The target is an HTH hxlR-type domain-containing protein from Ktedonobacterales: MLELIADKWTALIFALLERQPTRFNELQRAIDGISHKVLTQTLRNLEQRGIVQRKITPTNPPAVEYSLSPLGITLIPLMAMLRQWAEEHMEEVEQARLVYGEKEEKIYG

The starting design is a 63-residue minibinder: MSKEERKELHKVTYELAFGWLSLKFTEKFLERGVAKTIEEAEVMADEDAEEIADAFLEILEAQ

Folding the sequences together gives this model.
Amino acid sequence: MLELIADKWTALIFALLERQPTRFNELQRAIDGISHKVLTQTLRNLEQRGIVQRKITPTNPPAVEYSLSPLGITLIPLMAMLRQWAEEHMEEVEQARLVYGEKEEKIYG
Amino acid sequence: MSKEERKELHKVTYELAFGWLSLKFTEKFLERGVAKTIEEAEVMADEDAEEIADAFLEILEAQ
């Protein structure tokens, strides 16, 4: 089930990149617990799928930054809709879990 | 955009939706005391995130 863990890393990386272009080391520091290997692989996968792009910035020394591609940018409003829905309905999701837990205790416990 | 590219984009969208929802629900289930441990919160969160991400993808594919 490493795919489910990869989806969580993917979501965190996307959220950071939708805010601004970001260097590899900055991504790694912003995402607690991600290894260099996992970050490298996740960025490579997103790049291969056309969602993320690399840019070499001609600074001194040169910097490599990751950003959303034009295709990746089209996902921003979709993700915004999802996040808005979740935030508006978070209490309903929590309450459903509490009601279910109370029923389990009453029936089985 | 080709049909194959659209399917890949929807797959990425599902992965993003699931990942974000699971992280958010894990945080909230712990914060609100719905779950007692991070492991319990993650199991609950993954279940709800999968259901909601599936529904979200169905809406996208219907368009």

The site is mostly helical. It offers a hydrophobic stretch, including the target's L78, M79, L82, W85 and M90, along with charged residues such as K8, R49, E94 and R97. The binder meets it with two helices.

Every structure and binding outcome here is computed by a model, and none is measured. Each step changes the binder and is compared with the reference, the best design so far.

## Step 1: K24I

K24, on the binder's first helix, rests against the target's M90. Does K24I reduce predicted binding?

Prediction: Yes, it reduces it. Isoleucine touches the target's R83 and A86 instead, and binder S22 loses its hydrogen bond to target K8. The short, branched side chain may lack the reach for M90.

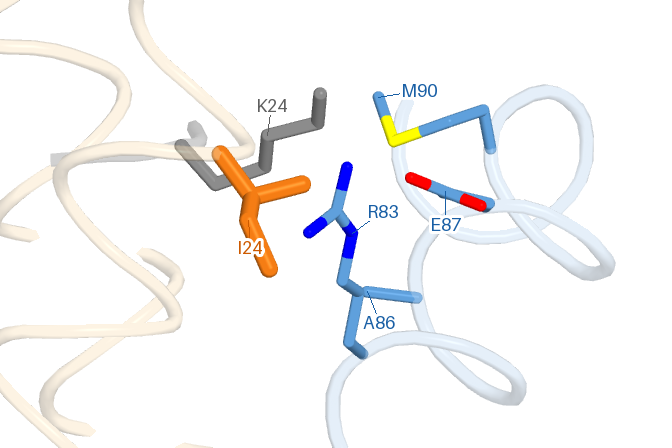
K24I beside target R83, A86, E87 and M90, with the old side chain gray, the new one orange and target residues blue. In every panel, a dashed line is a polar contact in that particular model; the text counts only contacts that most of the models share.

## Step 2: F29E + F56L

Binder F29 lies against target V93, E94 and R97, while F56, on the second helix, covers target L78 and L82. With F29E + F56L, is modelled binding tightened or loosened?

Prediction: Loosened greatly, by the look of it. No reliable bound arrangement emerges. Removing two aromatic rings probably costs too much hydrophobic packing.

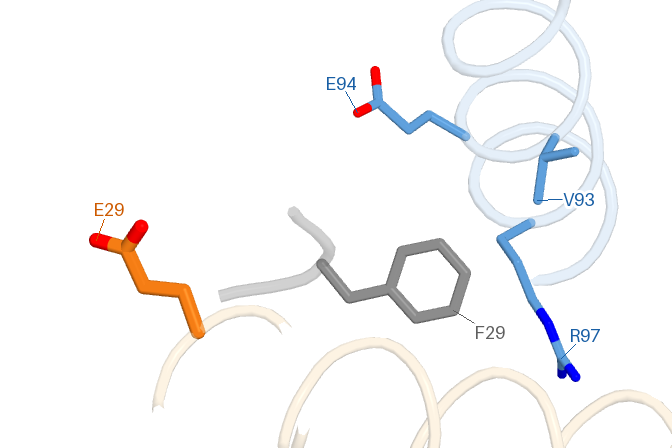
F29E laid onto the reference pose, near target V93, E94 and R97.

## Step 3: W20E

W20, midway along the binder's first helix, leans on target R83 and A86. How does W20E change predicted affinity?

Prediction: Probably lowers it. Glutamate touches target M79 and forms a salt bridge with R83, but that charge pair apparently cannot replace a broad aromatic surface.

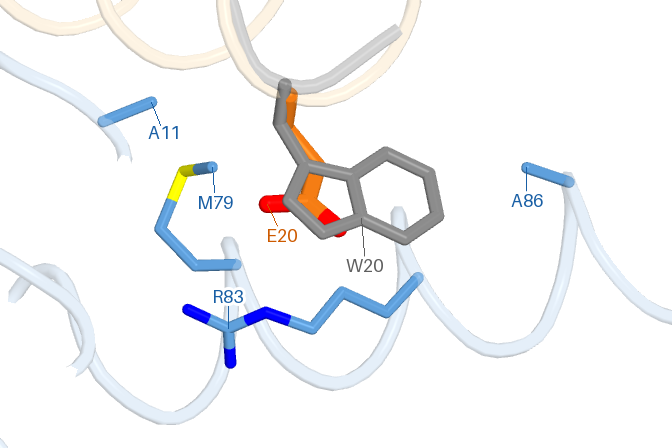
W20E among target A11, M79, R83 and A86.

## Step 4: L21F

Binder L21 sits against target L82. Is L21F expected to strengthen, weaken or preserve binding?

Prediction: Weakens it sharply, by this estimate. The model cannot place the binder with confidence, perhaps because the ring is too bulky for leucine's space.

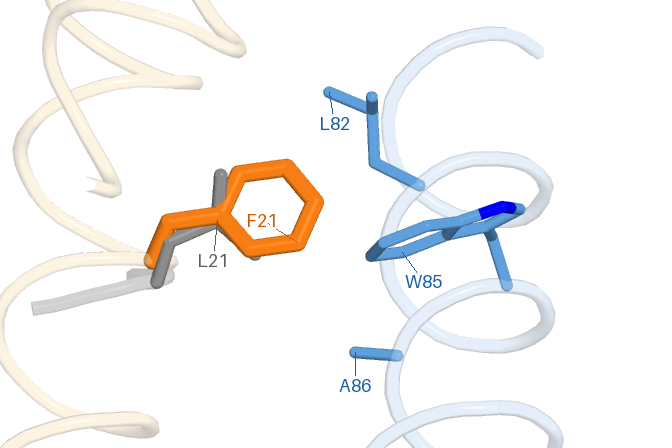
L21F near target L82, W85 and A86.

## Step 5: G19R

Binder G19 only grazes target D7, K8 and A11. Should the G19R variant be kept or dropped?

Prediction: Drop it; computed binding suffers badly, with no dependable pose. Glycine likely lets the helix approach the target more closely than arginine can.

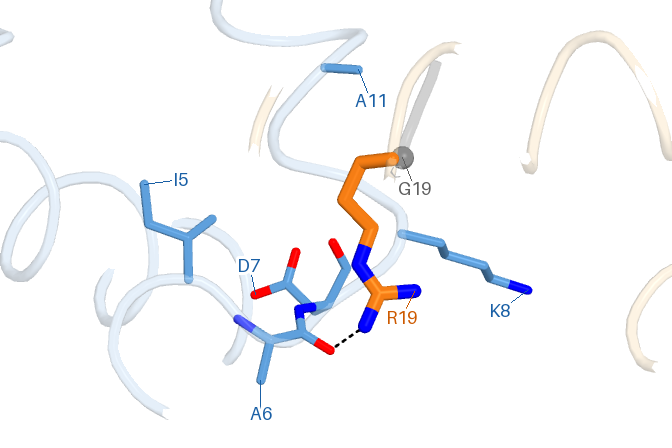
G19R facing target D7, K8 and A11.

## Step 6: L21M + F56Y

Binder L21 and F56 both meet target L82, and F56 also covers L78. Does L21M + F56Y help or hurt?

Prediction: Hurts. Methionine keeps the L82 contact, but tyrosine loses it and only brushes L78. Its hydroxyl may suit this greasy patch poorly, though neither change is tested alone.

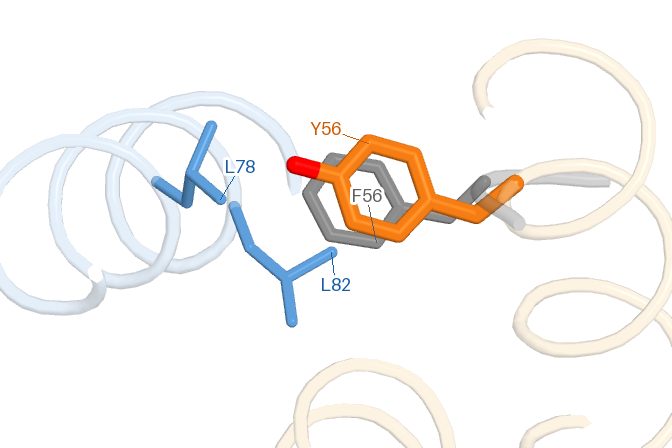
F56Y beside target L78 and L82.

## Step 7: L23F + F25R

On the first helix, L23 contacts target K8 and L12, and F25 contacts target M90 and V93. Does L23F + F25R reduce predicted binding?

Prediction: Yes, severely. No convincing complex forms in the model. Crowding at position 23 or a charge against hydrophobic residues at position 25 could be responsible.

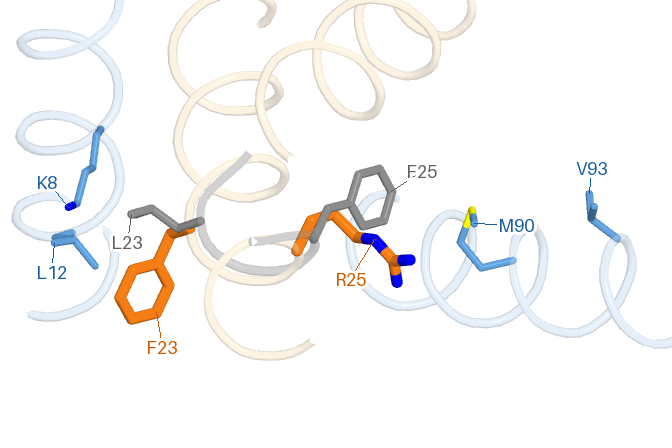
L23F + F25R with target K8, L12, M90 and V93.

## Step 8: E4K + R32D

These sit at opposite ends of the first helix. E4 has no lasting target contact, while R32 forms a salt bridge with target E94. With E4K + R32D, is modelled binding tightened or loosened?

Prediction: Tightened greatly, by the look of it, and this becomes the reference. D32 sits near the target's like-charged E91 and E94, which would normally be unfavorable. However, binder K28 now touches both and makes a salt bridge with E91. The contacts don't fully explain so large a gain, and neither change can take the credit alone.

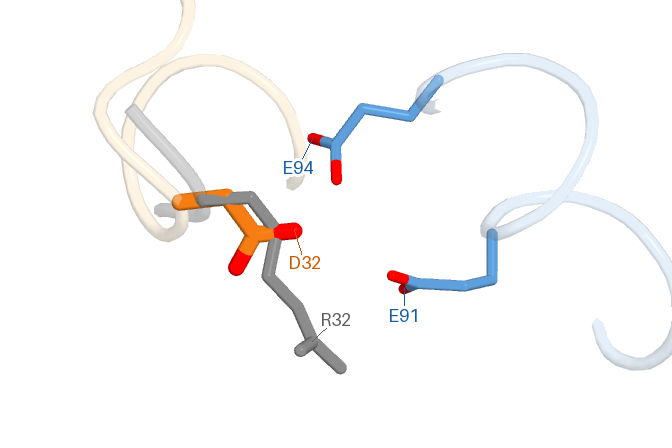
R32D near target E91 and E94.

## Step 9: V12F + W20F

On the first helix, V12 nestles against target R49 and I51, and W20 against target R83 and A86. How does V12F + W20F change predicted affinity?

Prediction: Probably lowers it a lot. F12 adds contacts with target T10, L46 and L75, and F20 adds M79 and L82. Yet binder K11 ends up near the target's like-charged R49, and binder K28 leaves target E91. The new packing may come at the expense of fit elsewhere.

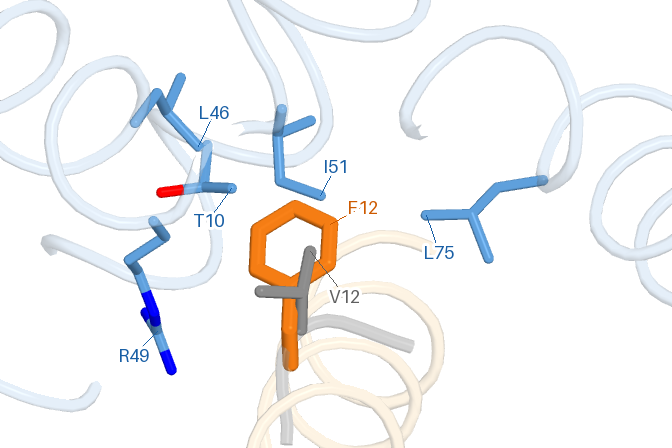
V12F among target T10, L46, R49, I51 and L75.

## Step 10: A17P + I52L

First-helix A17 lightly touches target M79 and L82, and second-helix I52 rests on target W85. Is A17P + I52L expected to strengthen, weaken or preserve binding?

Prediction: Weakens it greatly, by this estimate, leaving the pose uncertain. Proline tends to disrupt helices, making it the likelier cause, but I52L may contribute.

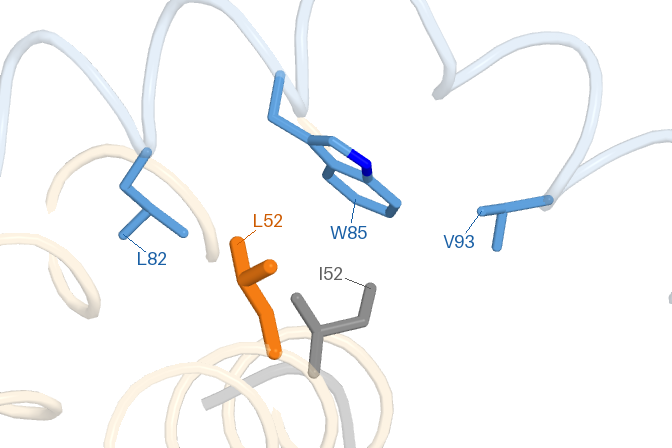
I52L laid onto the reference pose, near target L82, W85 and V93.

## Step 11: K24M + D46I

Binder K24 touches target M90, and second-helix D46 forms a salt bridge with target K8. Should K24M + D46I be kept or dropped?

Prediction: Drop it; computed binding suffers heavily. M24 reaches target A86, E87 and M90, while I46 trades the salt bridge for contact with target L4. Losing that charge pair is a plausible cause, though it isn't isolated.

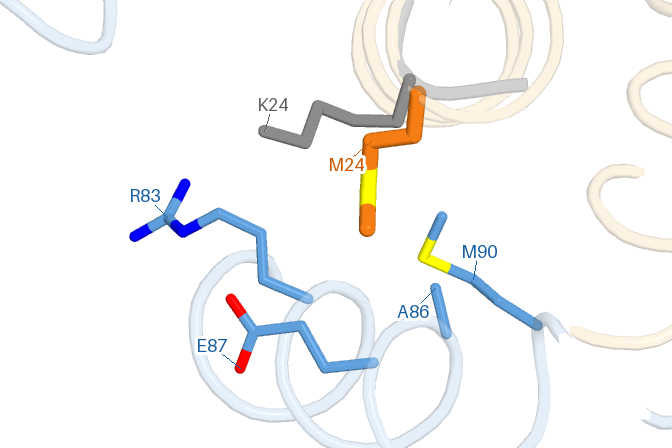
K24M beside target R83, A86, E87 and M90.

## Step 12: V12F

The reference still has V12 against target R49 and I51. Does V12F alone help or hurt?

Prediction: Hurts. The ring again adds target T10, L46 and L75, but binder E8 loses its salt bridge to target R49, suggesting that the bulk disturbs its neighbors. The loss is milder than in step 9, so W20F probably adds a cost there.

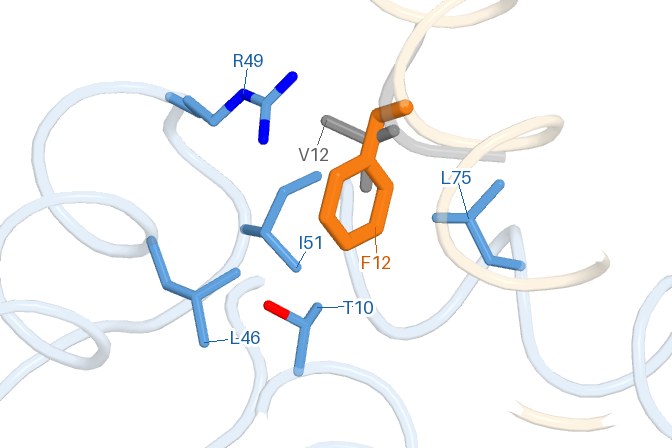
V12F with target T10, L46, R49, I51 and L75.

## Step 13: K24F

Binder K24 still leans on target M90. Does K24F reduce predicted binding?

Prediction: No, it increases it, and K24F joins E4K + R32D in the reference. The ring covers target A86, E87 and M90, and binder F29 gains target M90 and V93, although binder K28 loses its bridge to target E91. Phenylalanine seems to offer a broad face and the reach that isoleucine lacks. Methionine touches the same three residues, but its own effect is obscured by D46I.

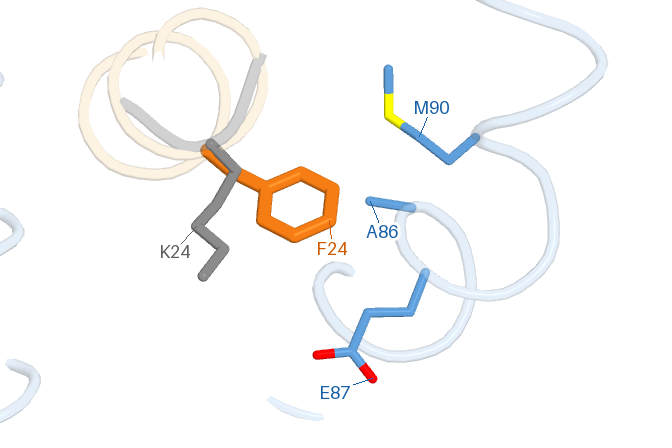
K24F beside target A86, E87 and M90.

## Step 14: W20F + D48T

Binder W20 contacts target R83 and A86, and second-helix D48 forms a salt bridge with target R97. With W20F + D48T, is modelled binding tightened or loosened?

Prediction: Loosened, by the look of it. F20 swaps target A86 for M79 and L82. T48 only skims target V93 and R97, and binder M44 loses its backbone hydrogen bond to R97. Either change could account for the decline.

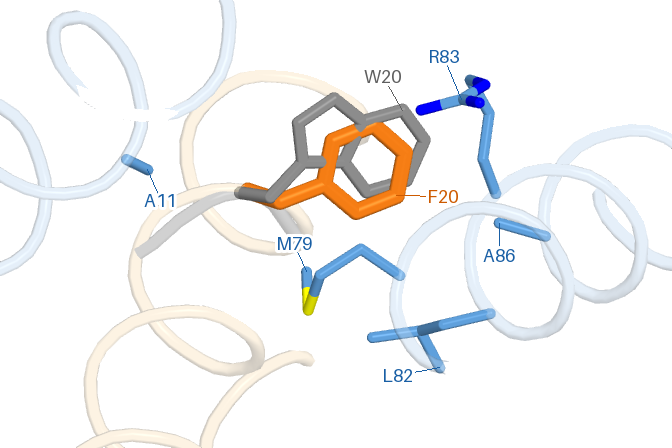
W20F among target A11, M79, L82, R83 and A86.

## Step 15: F18Y + W20E

Binder F18 lies on target L4 and D7, and W20 on target R83 and A86. How does F18Y + W20E change predicted affinity?

Prediction: Probably lowers it steeply. Y18 keeps the same partners, while E20 again bridges to target R83 and gives up A86. Losing tryptophan likely matters, but the contacts don't explain a larger drop than in step 3.

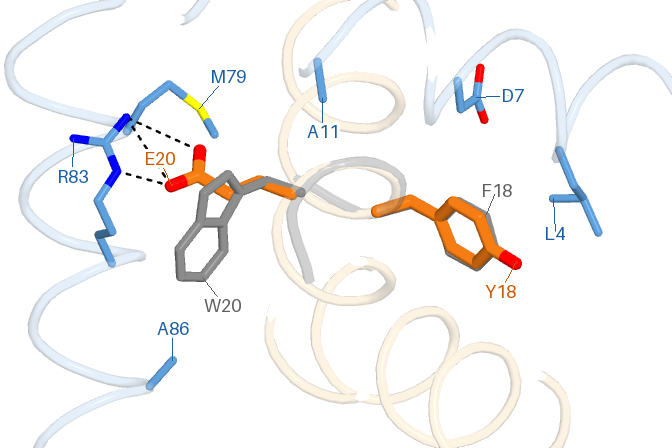
F18Y + W20E with target L4, D7, A11, M79, R83 and A86.

## Step 16: W20M + D32N

Binder W20 meets target R83 and A86, while D32 sits against the target's like-charged E94. Is W20M + D32N expected to strengthen, weaken or preserve binding?

Prediction: Weakens it greatly, by this estimate. N32 gains a seemingly favorable hydrogen bond to target E94, while M20 touches target L82 and R83 but misses A86. The absent tryptophan is again a suspect, though D32N may share the blame.

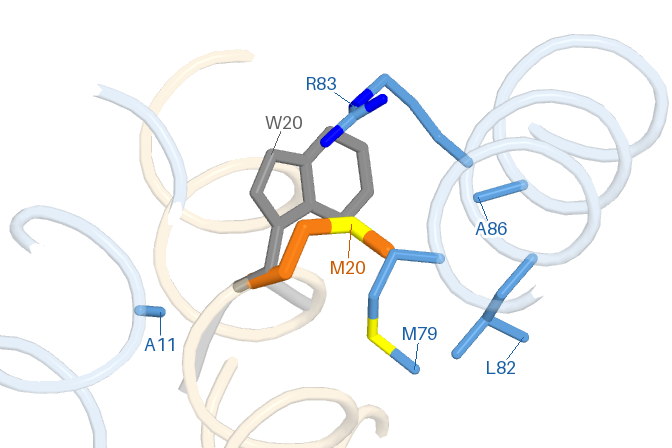
W20M among target A11, M79, L82, R83 and A86.

## Step 17: V12W + K28Y

Binder V12 touches target R49 and I51, and K28 touches target M90. Should V12W + K28Y be kept or dropped?

Prediction: Drop it; computed binding suffers severely, and no trustworthy pose remains. Given the V12F result, tryptophan probably overfills position 12. The effect of K28Y alone is unknown.

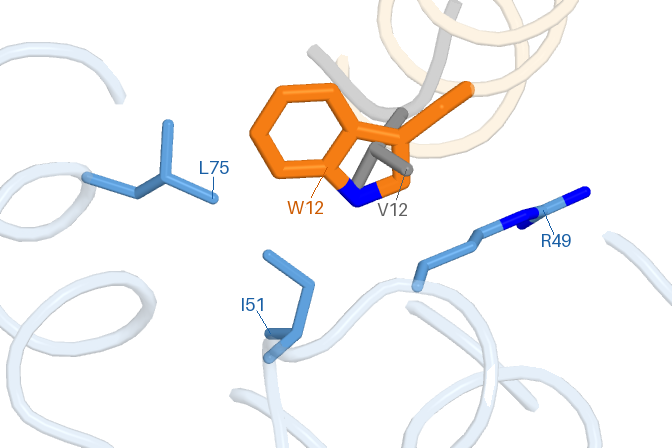
V12W near target R49, I51 and L75.

## What this target wants

The best design carries E4K + K24F + R32D and is predicted to bind far better than the start: MSKKERKELHKVTYELAFGWLSLFFTEKFLEDGVAKTIEEAEVMADEDAEEIADAFLEILEAQ

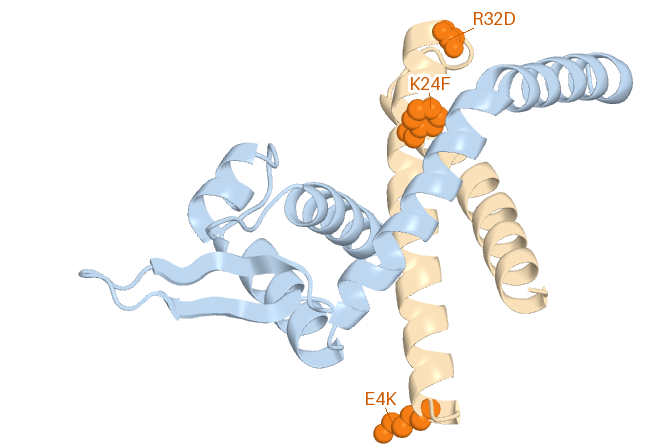
The final complex, with the target pale blue, the binder pale orange and the side chains changed by E4K + K24F + R32D as orange spheres.

The predictions favor a binder with a closely fitted hydrophobic face. That means tryptophan at 20 against target R83 and A86, leucine at 21 against L82, and phenylalanine at 24 across A86, E87 and M90. Phenylalanines at binder positions 25, 29 and 56 also appear to carry the interface, though they are only tested in paired changes.

Around that face, the favored design keeps acidic side chains: binder E8 and E15 pair with target R49, D46 with target K8, and E47 and D48 with target R97. Binder K4 and D32 are favored as a pair, for reasons that remain unclear.

The predictions argue against extra bulk at binder positions 12, 19 and 21 and against replacing W20. More tentatively, they disfavor proline within the first helix, polar groups on the hydrophobic face, and removing the acids at 46 or 48. An added contact or salt bridge is no guarantee of better predicted binding.